# Minibinder variants against a YhcG N-terminal domain-containing protein

The target was a YhcG N-terminal domain-containing protein from Bacteroidota.

Target sequence: MDNRFTDIIQLIKQSRTNAIKAVNAELINLYWNTGEYISKKIEQSEWGDSVVTELANFIQKQEPEIKGFSDKNIWRMKQFYETYKDFPKLSPLVREISWTNNLLIFSRCKTIEEME

Starting binder: MHIFAMFDSLGATADDLLPTFRELLAVFNRGGAEAVDPPDGETPAARQRRAEREMDRILLRTLRRLKARAQ

This is the structural model for those sequences.
Amino acid sequence: MDNRFTDIIQLIKQSRTNAIKAVNAELINLYWNTGEYISKKIEQSEWGDSVVTELANFIQKQEPEIKGFSDKNIWRMKQFYETYKDFPKLSPLVREISWTNNLLIFSRCKTIEEME
Amino acid sequence: MHIFAMFDSLGATADDLLPTFRELLAVFNRGGAEAVDPPDGETPAARQRRAEREMDRILLRTLRRLKARAQ
């Protein structure tokens, strides 16, 4: 067993982990801020209920290189903000979880009977 | 009804849900490590299904605790 390289391997692993966490946190911040903006515009009657579809279409036409802003995903960003705005102490934890896994947690539509 | 709507209707606070989310984070962090070094050659799809079952158990336990408290 070659132990000469244990410290450098751990440094590499920790640095990779930190970078992945930072990128994920910024992605979650983006989706939170997007959801918040849309939620407030609709709540204040400045935007209609079809705005999510309109925004998705606009992004696809004007900024086709922006990925992840389908109608369905934007709607989930709005729902994500609206769900967690009432639980602010959870904010740091959900930022450590990937968007895909946050969607799994968030979108569970189950009763206790369905889970049993 | 979404499970978070049920939590809210049962009066759950962020403090009530912190342990739940710490458990969920542990499940998903373990899944990341296992994607790189899968146990017994587990496929990505099987790993995902196992993580979903663990998440469901955590959420169900939380829901049951909150329901029992509300009575």

Nothing was measured at the bench: all structures and changes in binding are a model's predictions.

## 1. L17F

The starting binder served as the first template. L17F enlarged a helix 2 leucine that touched target F87 and L90. The candidate was expected to be a far weaker binder. It could not be placed reliably on the target, perhaps because the ring lacked room.

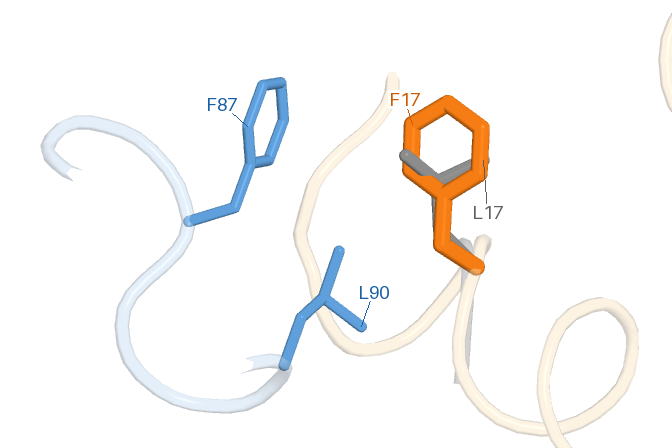
L17F beside target F87 and L90, with the old side chain gray, the new one orange and target residues blue. Throughout, dashed lines are the polar contacts of just the one model drawn; only those that persist from model to model count as bonds in the text.

## 2. M55F

In binder helix 3, M55F replaced a methionine lying against target L104, I105 and R108. Much weaker binding was predicted. No dependable complex emerged; a rigid ring may fit poorly where methionine can bend.

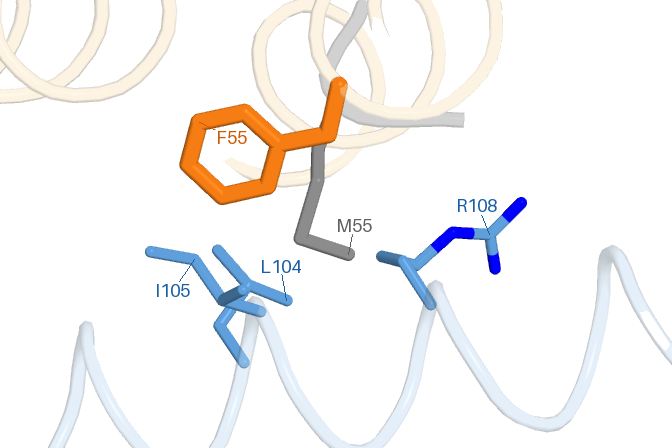
M55F with target L104, I105 and R108.

## 3. A14E

A14E put an acid in binder helix 2, where alanine touched target F87 and K89. This candidate was expected to bind more strongly and became the template. Glutamate kept both contacts, reached target L90 and hydrogen-bonded to the backbone of K89 and L90. Its carboxylate probably suited the backbone NH groups exposed where the target's loop enters a helix.

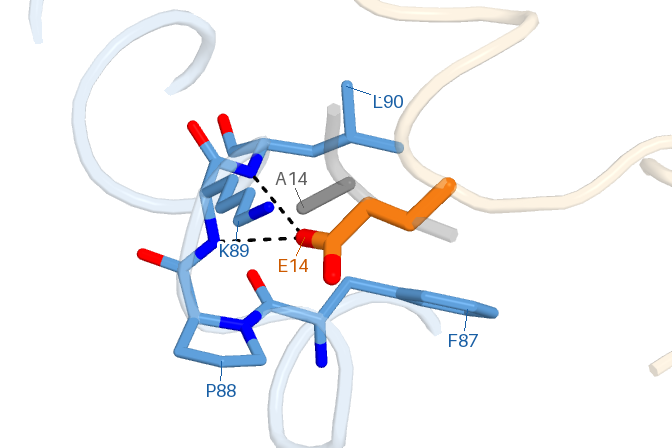
A14E with target F87, P88, K89 and L90.

## 4. E14Y

E14Y exchanged that glutamate, bonded to the target backbone at K89 and L90, for tyrosine. The prediction was a far weaker binder. Its position on the target was uncertain, plausibly because a bulky neutral ring could not reproduce the carboxylate's bonds.

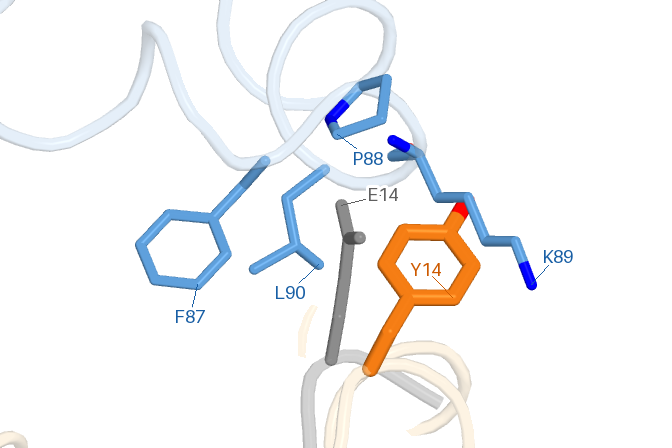
E14Y laid onto the template's pose, with target F87, P88, K89 and L90.

## 5. G32F

G32F added a ring to binder helix 2 at a glycine with no consistent target contact. Stronger binding was expected, and the replacement was carried forward. Phenylalanine rested against target I20, K21, N24 and S98, while binder Q48 gained a hydrogen bond to target N101. The benefit could have come from covering more surface or from removing a flexible glycine from a helix.

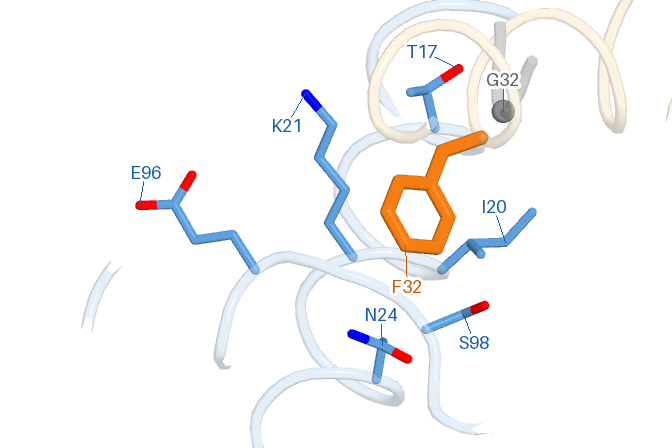
G32F with target I20, K21, N24 and S98.

## 6. F4L

Binder F4, in helix 1, touched target T83, Y84, I105, F106 and C109 before its replacement by leucine. Predicted binding was about the same, so the template stayed. Leucine kept target T83 and Y84 and traded the others for F87 and L90, which may have compensated.

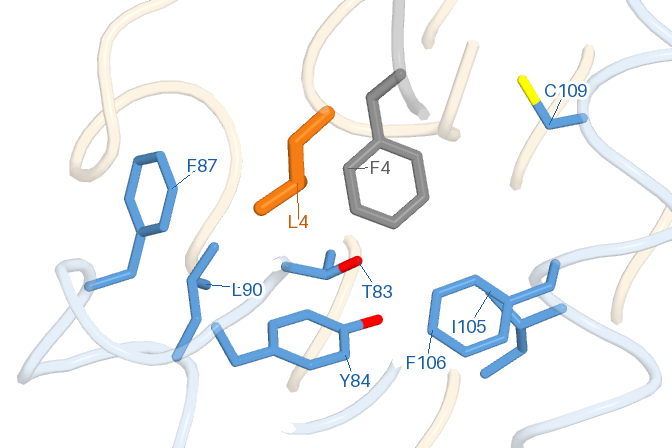
F4L with target T83, Y84, F87, L90, I105, F106 and C109.

## 7. F4V

F4V further shrank the binder side chain that spanned target Y84 and F106. This candidate was expected to bind about as well as the template. Valine reached only target Y84 and F87, but binder M1 and H2 picked up contacts, suggesting an adaptable N-terminus.

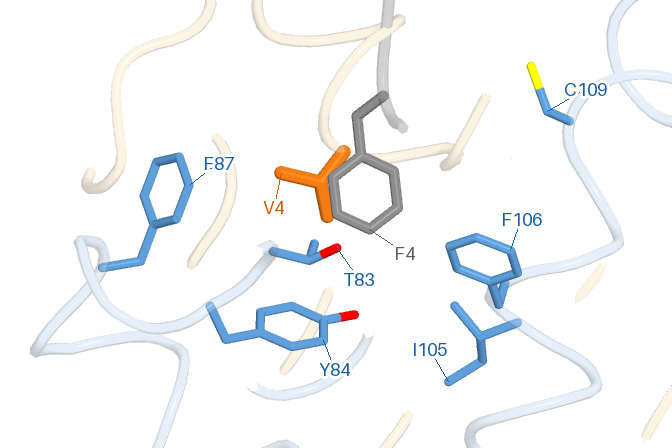
F4V with target Y84, F87, I105 and F106.

## 8. F32E

F32E substituted an acid for the binder ring lying on target I20, K21, N24 and S98. Little change in binding was predicted, and the template kept F32. Glutamate made no lasting target contact. The ring's packing therefore seemed dispensable, and the earlier gain may have reflected a steadier helix without glycine.

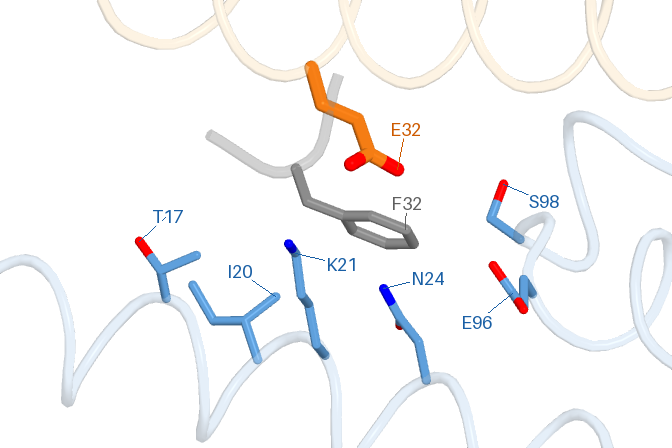
F32E with target I20, K21, N24 and S98.

## 9. F28Y

F28Y added a hydroxyl to a ring in binder helix 2 that contacted target I97, N101 and I105. A weaker binder was expected. Tyrosine hydrogen-bonded to target N24 and touched S98 but left I105, while binder M55 lost target I105 and R108. Fitting the longer side chain may have cost more than the new bond returned.

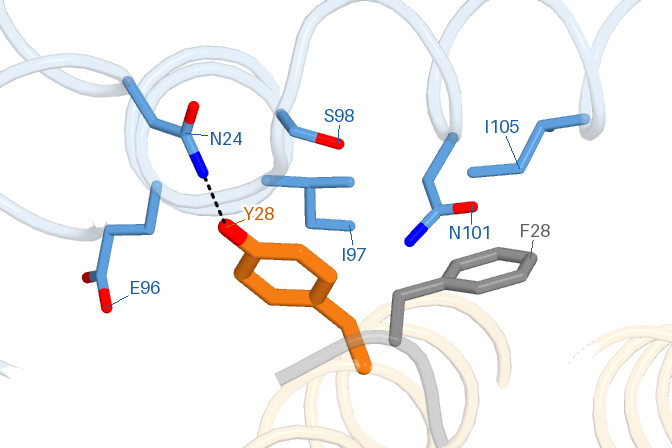
F28Y with target N24, I97, S98, N101 and I105.

## 10. R22N

R22N removed a positive charge from binder helix 2, where arginine only grazed target L93. The candidate was expected to match the template, which was retained. Asparagine also just brushed that leucine, so the position probably contributed little.

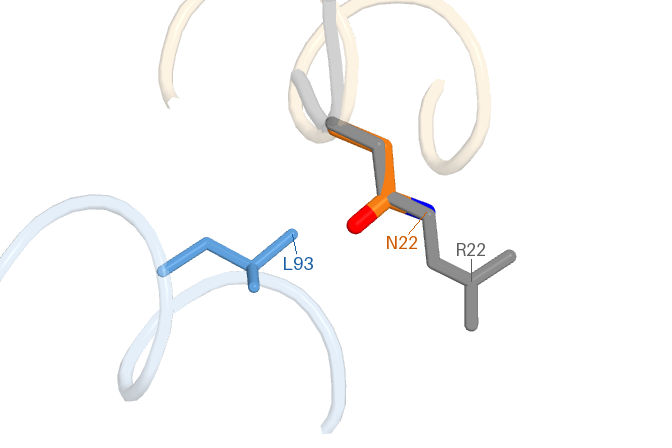
R22N with target L93.

## 11. E14W

E14W placed tryptophan where the binder's glutamate engaged target F87, K89 and L90. Binding was predicted to be far weaker. The indole touched target F87 and L90, but the backbone hydrogen bonds were gone. As with tyrosine, aromatic bulk appeared a poor substitute for the acid, even though binder N29 gained hydrogen bonds elsewhere.

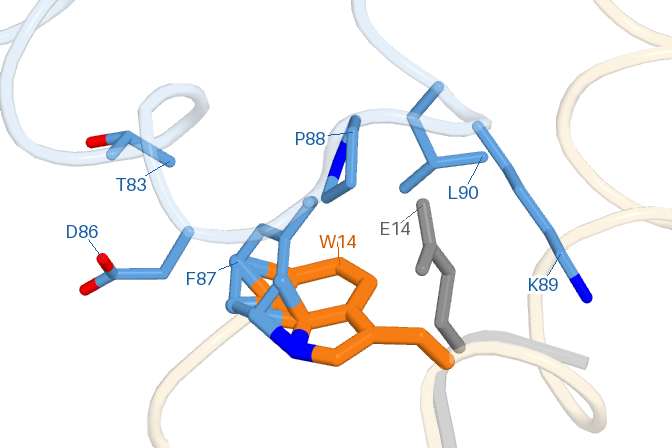
E14W with target F87, P88, K89 and L90.

## 12. M55I

M55I introduced a branched side chain where the binder's methionine met target L104, I105 and R108. A comparable binder was expected, and methionine stayed. Isoleucine held all three contacts, suggesting that an aliphatic residue of similar size was sufficient.

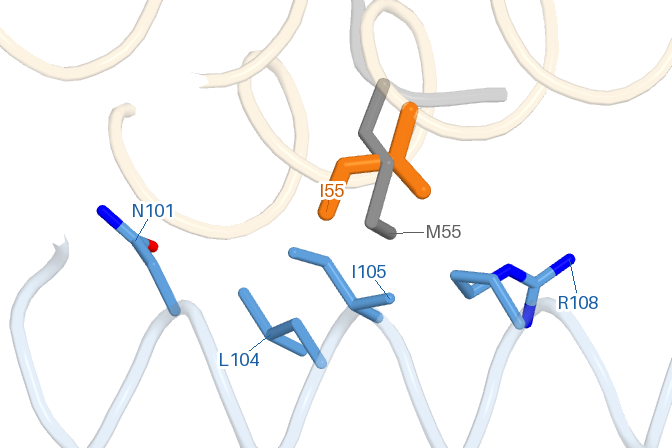
M55I with target N101, L104, I105 and R108.

## 13. M55F

M55F was tried on the template now carrying E14 and F32, with the methionine still against target L104, I105 and R108. The candidate was expected to be a weaker binder. This time a complex could be modelled, and the ring reached only target L104. Since isoleucine was tolerated, the ring's size or shape was the likely problem.

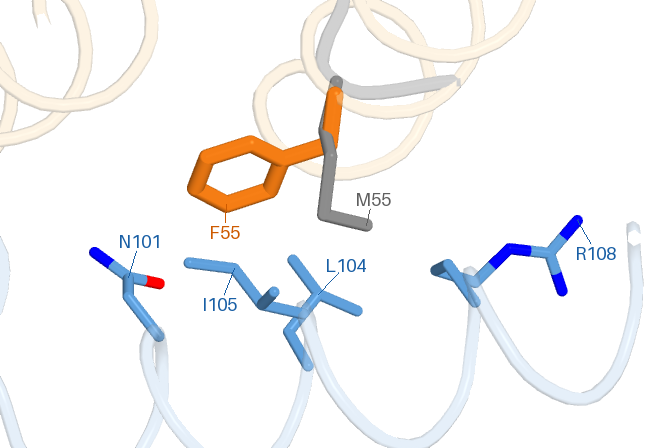
M55F with target N101, L104, I105 and R108.

## 14. E14D

E14D shortened the binder acid bonded to the backbone of target K89 and L90. Expected binding hardly moved, leaving the template unchanged. Aspartate kept the bond to target K89 and the contact with F87, though it lost L90. The carboxylate apparently mattered more than its exact reach.

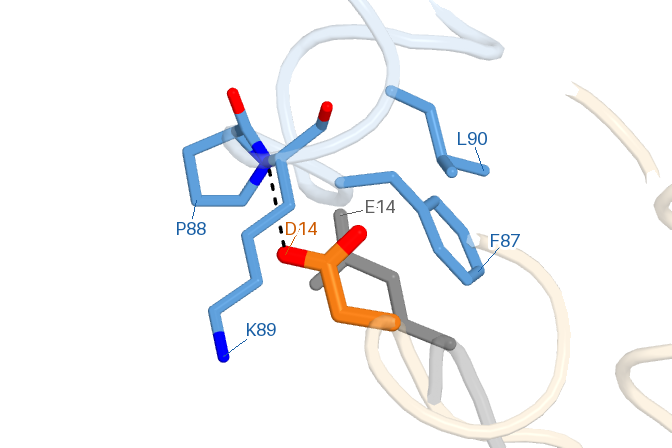
E14D with target F87, P88, K89 and L90.

## 15. F4N

F4N put a polar amide in place of the binder ring touching target T83, Y84, I105, F106 and C109. The prediction was a binder of similar strength, so F4 remained. Asparagine hydrogen-bonded to the backbone of target C109, and binder I3 took up contact with target Y84, possibly offsetting the lost packing.

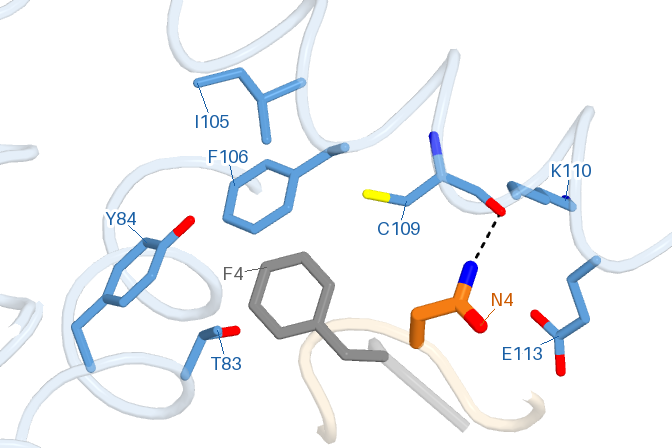
F4N with target T83, Y84, I105, F106 and C109.

## 16. F28N

F28N swapped the binder ring against target I97, N101 and I105 for a small amide. This candidate was expected to be a stronger binder and became the template. Asparagine still touched target I97 and hydrogen-bonded to the backbone of E96 and S98 and the side chains of S98 and N101. Able to both donate and accept hydrogen bonds, it probably matched this polar site better than either ring.

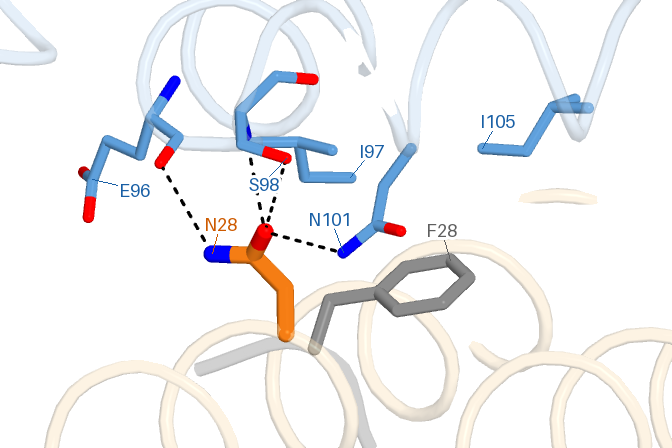
F28N with target E96, I97, S98, N101 and I105.

## The final design and what the target favored

Candidate 16, carrying A14E, F28N and G32F, was the best overall. It was expected to be a far stronger binder than the start, and its interface was modelled with confidence.

Final binder: MHIFAMFDSLGATEDDLLPTFRELLAVNNRGFAEAVDPPDGETPAARQRRAEREMDRILLRTLRRLKARAQ

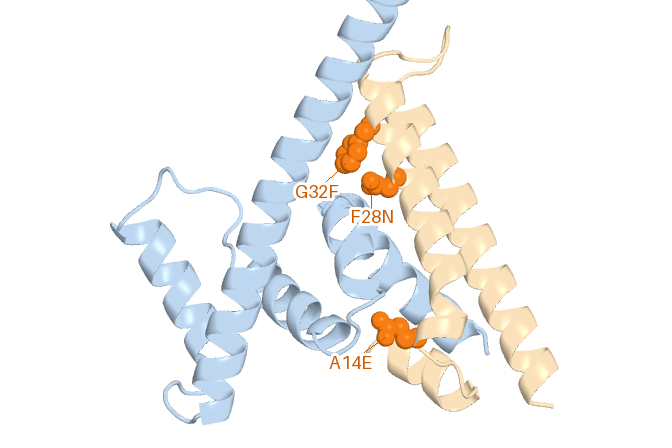
The final complex, with the target pale blue, the binder pale orange and side chains that differ from the start as orange spheres.

The predictions favored polar anchors on either side of a hydrophobic center. Binder position 14 did best with glutamate or aspartate bonded to the target backbone around K89, and position 28 with asparagine bonded around target S98. Between them, binder F21, L24 and L25 covered target Y84, L90, L93, V94, I97 and I105. Binder D15, D37, D56 and K67 formed salt bridges with target K89, K13, R108 and E116, respectively. Neither of these two groups was varied, so their importance rested on modelled contacts alone.

Binder position 55 suited a medium aliphatic side chain, methionine or isoleucine, against target L104. At position 32, phenylalanine and glutamate served about equally, while positions 4 and 22 tolerated every replacement tried. The predictions argued against glycine at 32 and against aromatic rings at 14, 17, 28 and 55.